# A nanobody against UPF0102 protein A3B66_04435

The surface this nanobody covers is a helix together with the strands and loops beside it, offering a mix of nonpolar and polar side chains. It belongs to the bacterial UPF0102 protein A3B66_04435. All structures and binding outcomes here are computed, not measured.

Target sequence: MPKLPPSFKPTNYLRGMIAEIYAILYLTLKGYRILAWRYKTPVGEVDIIAKRGRVVSFVEVKLRPDMDSGLYAITPRAQQRIARAAGHFMVSHPRLQALSQRFDALVVCGFLVRHLDNAWISPT

Starting nanobody, numbered sequentially rather than by an antibody scheme: QVQLQESGGGLVQAGGSLRLSCAASGITISTYDAAWYRQTPGKQRERIAIIFTDGGTYYVDSVKGRFTISRDDAKNTMYLQMNSLIPEDTAVYYCNLYRVSGNGYSSFWGRGTQVTVSS

This is the structural model for those sequences.
């Protein structure tokens, strides 16, 4: 019996990267300027850093099977790591320090995108 | 009026130890992350240690295992214990408090204290 070649499936890494690229396009069309993508530090990380007007947004992108689960999937630990990366970024960018900061979630489900402004408050 | 005052710097022989203190006034440090930086002349200021509000810490490789950052929120003070000092540790040391929140970014700096490590 002939065997079919193994089907190619994108890795979770590739699916996450595609969702992040889609999120960047979405944010750009909404008038955001992308300041960083996949901002990584030894103490934390954030998927996208973007600016529109006088607001700097630290955006976590979630690829989810449905829209309701994306908001609740950002764990306290992930929020802590995003906040640590945000602090690292702001120290390095004095010209942005007068701007307001916001923590956002951007949920990708198929072709649908939900951008949740101010999705959580930075931990104290 | 927020002020950060470093103390405990000075001259020390290689292999020795110093403990730096950073006392805060006009602000309660408990909701701020705290960091120590150092700077040698002609070079950019380098962040060498962080202590987060949850007690987590981070160190750059050049000081890991030799330096210990700590905080005492009741005394409104943070510390840097520096052991096994080498001449390359000679610098001005600065403390920093910072916070990112929905209300904005806050950052406060000390004036710095000199640490000199002699051979």
């Amino acid at each position: 019996m002939p065997k079919l070649p193994p089907s190619f499936k994108p890795t979770n890494y590739l699916r996450g990267m595609i969702a992040e690229i889609y999120a960047i396009l979405y944010l750009t069309l909404k008038g955001y300027r992308i300041l960083a993508w996949r901002y990584k530090t030894p103490v934390g990380e954030v998927d996208i850093i973007a600016k529109r007007g006088r607001v700097v947004s630290f955006v976590e992108v979630k690829l989810r099977p449905d829209m309701d689960s994306g908001l609740y999937a950002i764990t306290p630990r992930a929020q802590q790591r995003i906040a640590r990366a945000a602090g690292h970024f702001m120290v390095s960018h004095p010209r942005l320090q007068a701007l307001s900061q916001r923590f956002d979630a951007l949920v990708v489900c198929g072709f649908l995108v939900r951008h949740l402004d101010n999705a959580w408050i930075s931990p104290t | 009026q927020v002020q950060l005052q470093e103390s405990g710097g000075g001259l020390v022989q290689a292999g020795g130890s110093l403990r730096l203190s950073c006392a805060a006034s006009g602000i309660t440090i408990s909701t701020y992350d705290a960091a120590w930086y150092r700077q040698t002349p002609g070079k950019q200021r380098e962040r060498i240690a962080i202590i987060f509000t949850d007690g987590g810490t981070y160190y750059v490789d050049s000081v890991k295992g030799r330096f210990t950052i700590s905080r005492d929120d009741a005394k409104n003070t943070m510390y840097l214990q520096m052991n096994s000092l080498i001449p390359e540790d000679t610098a001005v040391y600065y403390c920093n408090l910072y916070r990112v929140s929905g209300n904005g970014y806050s950052s406060f700096w000390g004036r710095g204290t000199q640490v000199t490590v002699s051979s």

The binder's CDR2 loop sets F52, D54 and Y58 against the target's P42, V43, Q80 and R84. Its CDR3 loop brings Y98, V100 and Y105 to the helical stretch from A86 to V91 and to nearby target residues. Each variant is built on the running best and compared with it.

## Y105→F

The binder's Y105, in CDR3, rests against target M90, V91 and Q97 and makes a backbone hydrogen bond with target Q101. The swap improves predicted engagement and becomes the running best. Phenylalanine keeps all these contacts, so they do not explain the gain. Possibly the hydroxyl is a burden beside nonpolar methionine and valine.

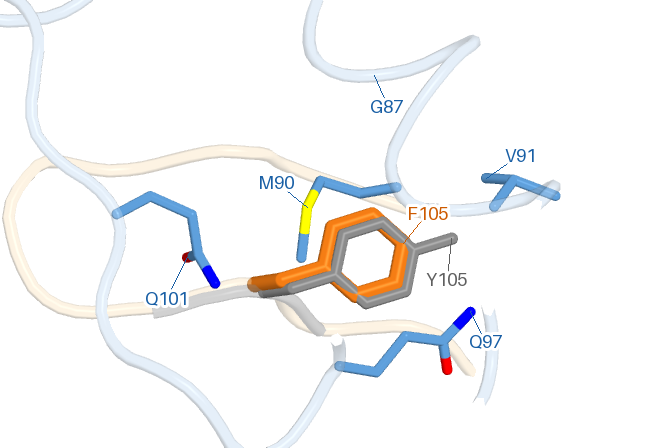
Y105→F, with the old side chain gray, the new one orange and target residues, including M90, V91 and Q97, blue. Each close-up shows one of several predicted models, with close polar atoms joined by dashes; the description keeps to bonds found in a majority of the models.

## Y98→T

The binder's Y98, also in CDR3, lies on the target helix at G87 and V91. With threonine, the predicted hold is far weaker, and no reliable placement emerges. Glycine has no side chain, so it leaves a flat spot that a ring can cover and threonine is probably too short to reach.

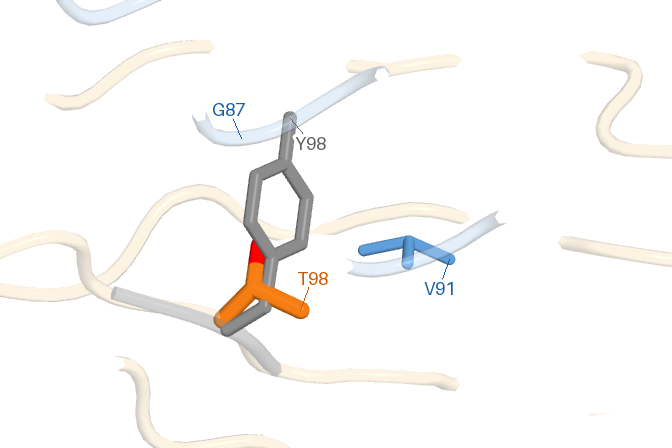
Y98→T, overlaid on the earlier pose beside target G87 and V91.

## G102→T and F105→N

In the binder, G102 only grazes target Q101, while F105 covers target M90, V91 and Q97. Together the swaps are predicted to reduce affinity sharply, leaving the pose uncertain. A polar amide may suit the nonpolar patch poorly, but threonine could also strain the loop.

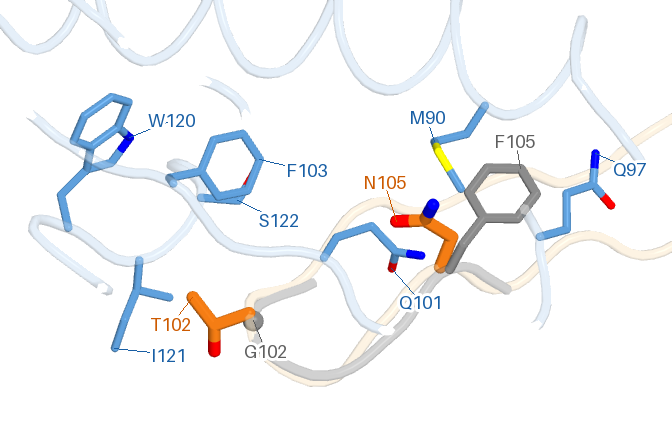
G102→T and F105→N, overlaid on the earlier pose near target M90, Q97 and Q101.

## S101→T

The binder's S101, in CDR3, makes only glancing contact with target Q101. Predicted engagement is comparable to the running best, which keeps its serine. Threonine is just as peripheral, so its extra methyl group apparently has little to gain or disturb.

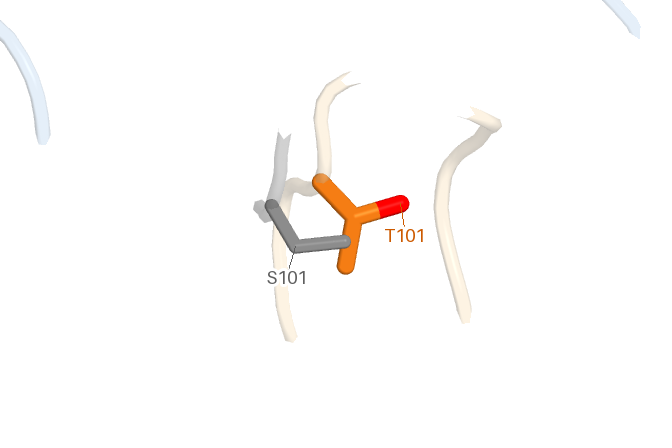
S101→T, with no target residue near enough to be drawn.

## Y58→D and Y98→E

The binder's Y58 lies against the target loop at P42 and V43, and its Y98 against target G87 and V91. With both swaps, the modelled hold is much weaker and the binder finds no dependable position. Carboxylates are costly to bury against nonpolar surfaces, so either swap could be responsible.

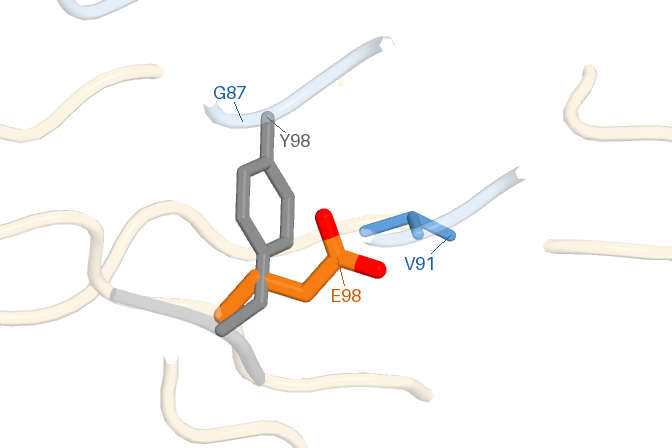
Y98→E, overlaid on the earlier pose beside target G87 and V91.

## Y58→L

This swap changes only the binder tyrosine that meets target P42 and V43. It is strongly affinity-reducing in the prediction, and the docking is uncertain. Nonpolar character alone seems insufficient. Aromatic rings stack well against proline, and branched leucine offers no such flat face.

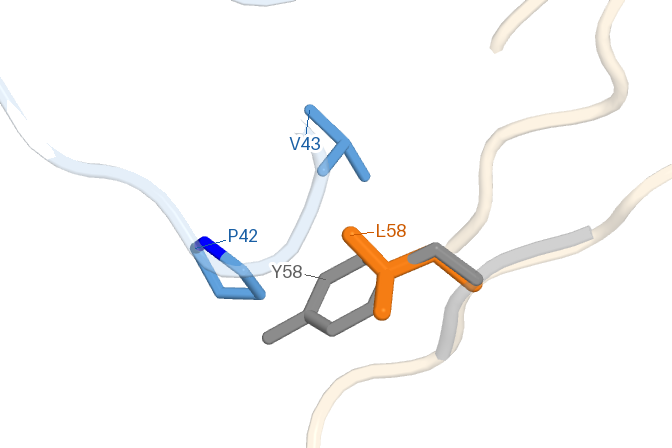
Y58→L beside target P42 and V43.

## F52→K

The binder's F52, in CDR2, sits against target V43 and R84. Predicted engagement falls far below the running best, with no trustworthy pose. Lysine removes the ring and brings a positive charge toward an arginine, both plausible costs.

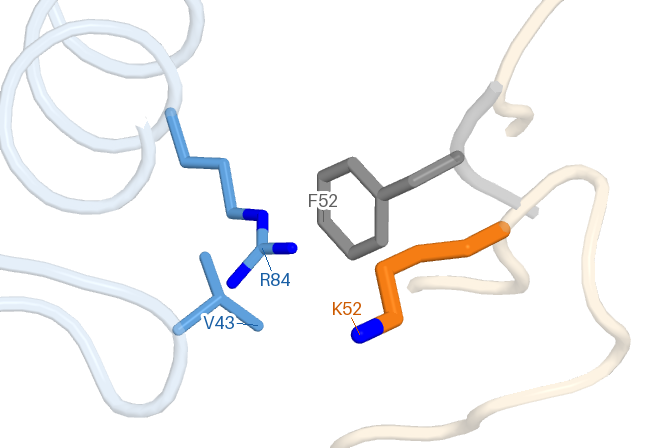
F52→K beside target V43 and R84.

## F52→E

Here the same binder ring, against target V43 and R84, gives way to a negative charge. The predicted hold is weaker. Glutamate still touches both residues and forms a salt bridge with R84. The binder's D33 gains a salt bridge and T53 a hydrogen bond to that arginine, and its I50 reaches V43, but its D54 loses a hydrogen bond to target Q80.

Charge pairing may explain why glutamate fares less badly than lysine, yet the new polar contacts apparently do not repay the loss of the ring.

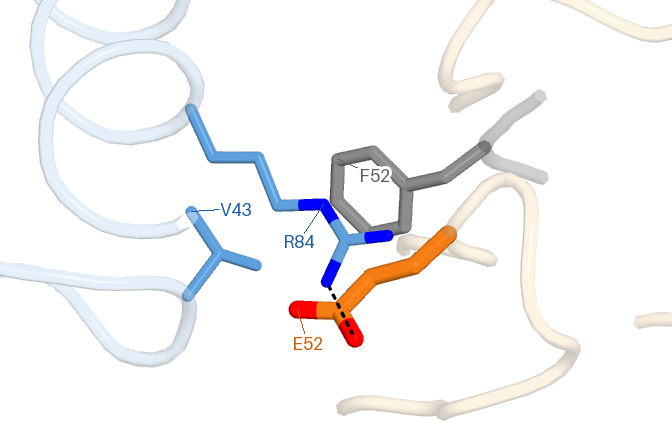
F52→E beside target V43 and R84.

## Y98→E and F105→I

The binder's Y98 covers target G87 and V91, and its F105 covers M90, V91 and Q97. The pair is predicted to cut affinity severely and yields no settled pose. Both rings around target V91 vanish at once, so the cost cannot be assigned to either.

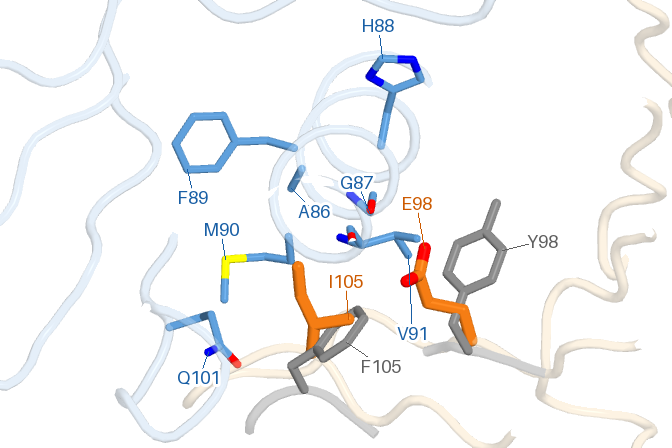
Y98→E and F105→I, overlaid on the earlier pose near target G87, M90 and V91.

## F105→S

This time the binder's ring against target M90, V91 and Q97 is swapped alone. Modelled engagement is greatly reduced, and the arrangement of the complex is unclear. Small, polar serine probably leaves the methionine and valine uncovered.

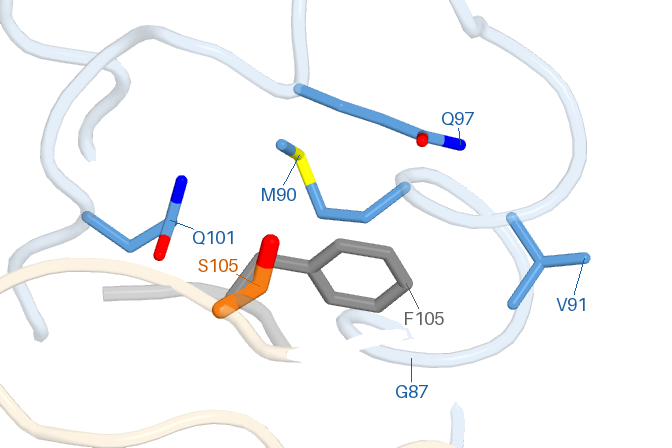
F105→S, overlaid on the earlier pose near target M90, V91 and Q97.

## G104→A

The binder's G104, in CDR3, just brushes target Q101. With alanine, the predicted hold is stronger, and this variant becomes the running best. The binder's A104 now makes a backbone hydrogen bond with target Q101, and its N103 pairs with that residue backbone to backbone. Meanwhile, binder V100 and F105 lose their contacts with it. Alanine is less flexible than glycine and may steady the loop against the target strand.

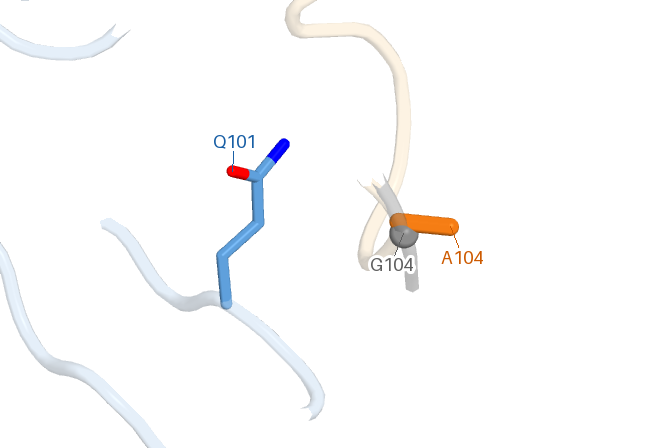
G104→A beside target Q101.

## Y98→F and G102→L

The binder's Y98 rests on target G87 and V91, and its G102 now skims target Q101, F103, I121 and S122. The combination is strongly affinity-reducing in the model, with no convincing placement. Leucine may crowd the loop, or the tyrosine hydroxyl may matter.

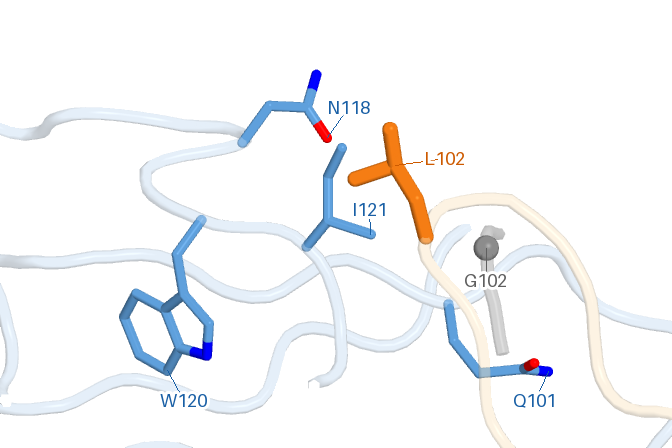
G102→L near target Q101, W120 and I121.

## V100→F and A104→G

In CDR3, the binder's V100 touches target A86 and F103 and makes a backbone hydrogen bond with S122. Binder A104 has its backbone bond to target Q101. Predicted engagement improves, and both swaps are carried forward.

The new ring contacts target F58, A86, G87, M90, Q101, F103 and S122, though the hydrogen bond to S122 goes. Binder G104 again only grazes target Q101. Restoring glycine leaves V100→F as the sole difference from the earlier Y105→F design, which this variant also surpasses. The ring therefore probably supplies the gain, by filling a largely nonpolar recess between helix and strands.

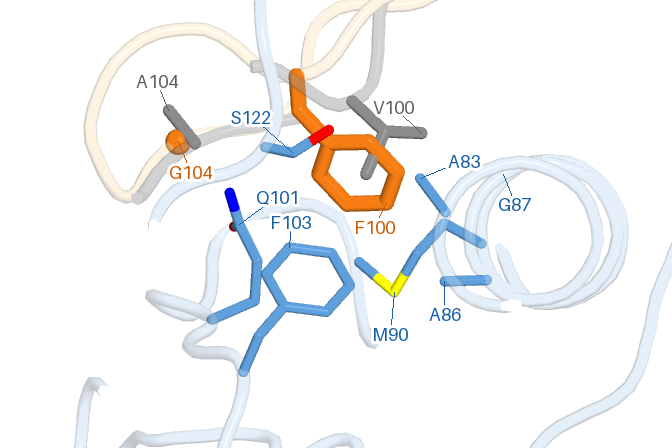
V100→F and A104→G near target A86, M90, Q101 and F103.

## F105→W

The binder's F105 still lies against target M90, V91 and Q97. With tryptophan, the predicted hold is far weaker and the pose unresolved. The double ring may be too large for the site, so being aromatic does not appear to be enough.

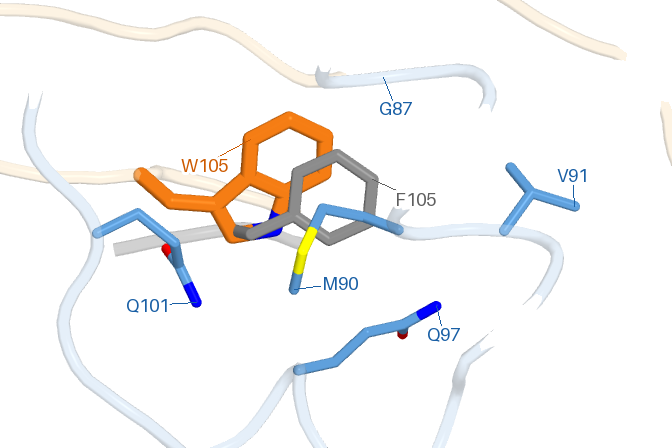
F105→W near target M90, V91 and Q97.

## F105→L and S107→D

The binder's F105 covers target M90, V91 and Q97, while S107, further along CDR3, lightly touches the latter two. These swaps bring a large predicted drop in affinity, and no clear binding mode emerges. Leucine may fit the patch less well, or aspartate may put a charge too near target V91.

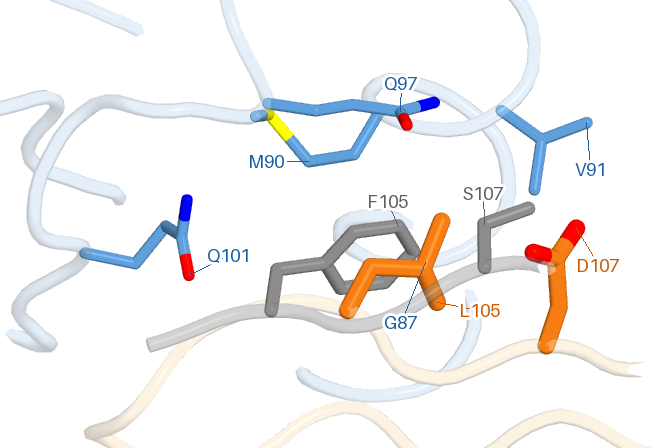
F105→L and S107→D near target M90, V91 and Q97.

## S107→R

Here only the binder serine at the fringe of target V91 and Q97 changes. Predicted engagement is far below the running best. Yet arginine lies against both residues and hydrogen-bonds to Q97 and the V91 backbone. Binder F105 also gains contact with target G87, while binder N103 loses its backbone pairing with target Q101.

The contacts do not readily explain so large a drop, though the lost pairing hints at a displaced loop. More contacts need not mean a better design.

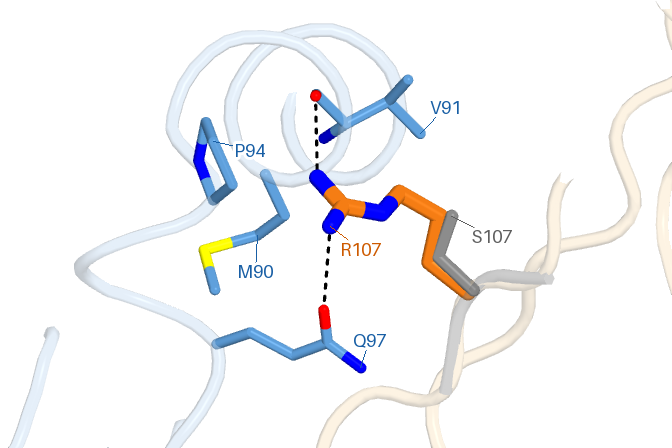
S107→R near target V91 and Q97.

## Y98→F and G102→T

The binder's Y98 sits on target G87 and V91, while its G102 now has no consistent target contact. The modelled hold is much weaker, with no reliable pose. Glycine can shape a loop without touching the target, but neither swap is tested alone, so the cause stays open.

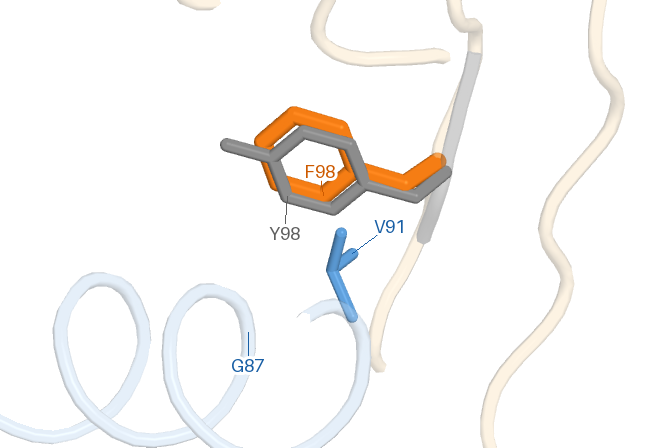
Y98→F beside target G87 and V91.

## F105→Y

This swap restores the starting hydroxyl to the binder ring against target M90, V91 and Q97. It is predicted to reduce affinity greatly, and the placement becomes uncertain. The direction agrees with Y105→F, but the effect is larger. Perhaps binder F100, which also contacts target M90, leaves less room to accommodate the hydroxyl.

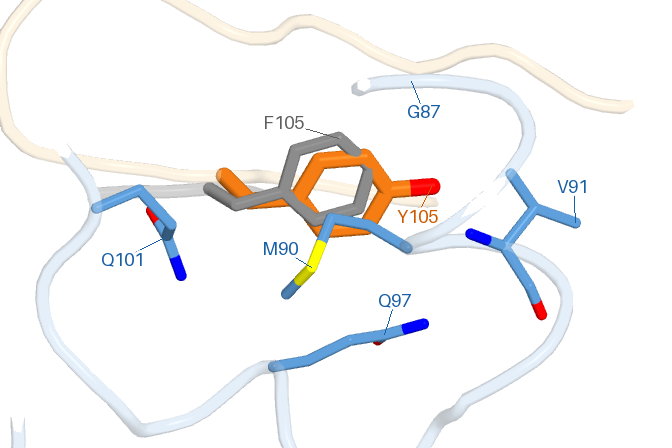
F105→Y near target M90, V91 and Q97.

## The overall best design

Final sequence: QVQLQESGGGLVQAGGSLRLSCAASGITISTYDAAWYRQTPGKQRERIAIIFTDGGTYYVDSVKGRFTISRDDAKNTMYLQMNSLIPEDTAVYYCNLYRFSGNGFSSFWGRGTQVTVSS

This design differs from the start by V100→F and Y105→F. It is predicted to bind far better, although its modelled interface carries only moderate confidence.

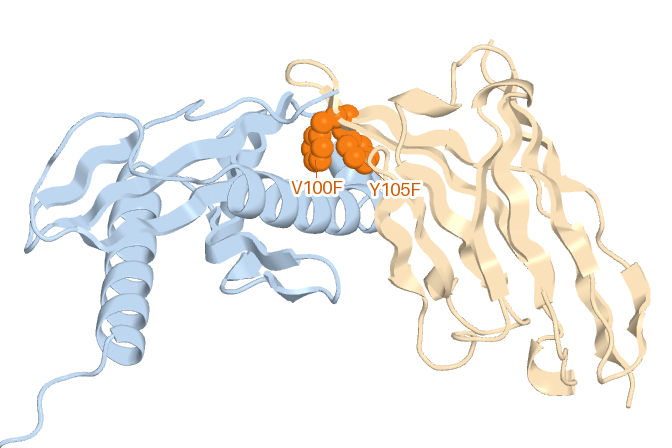
The whole final complex, with the target pale blue, the binder pale orange and the side chains changed from the start as orange spheres.

## What this target wants from a binder

The predictions favor well-fitted aromatic rings. In CDR3, that means phenylalanine at 100 for the recess around target A86, M90 and F103, phenylalanine at 105 against target M90 and V91, and tyrosine at 98 over target G87. In CDR2, they favor keeping F52 against target V43 and R84, and Y58 against target P42 and V43.

Other contacts support these rings in the model. Binder D54 bonds to target Q80 and R84, and binder N103 pairs with the backbone of target Q101. From the framework, R47 hydrogen-bonds to target H88 and W109 touches target V91. None of these binder residues is tested by a swap.

On the binder, the predictions argue against either charge at 52, leucine at 58, threonine at 98, arginine at 107, and serine, tyrosine or tryptophan at 105. Position 101 tolerates threonine, and alanine at 104 helps alongside V100 but is untested with F100. Glycine is the cautious choice at 102, where every replacement fares poorly but always in company with another swap.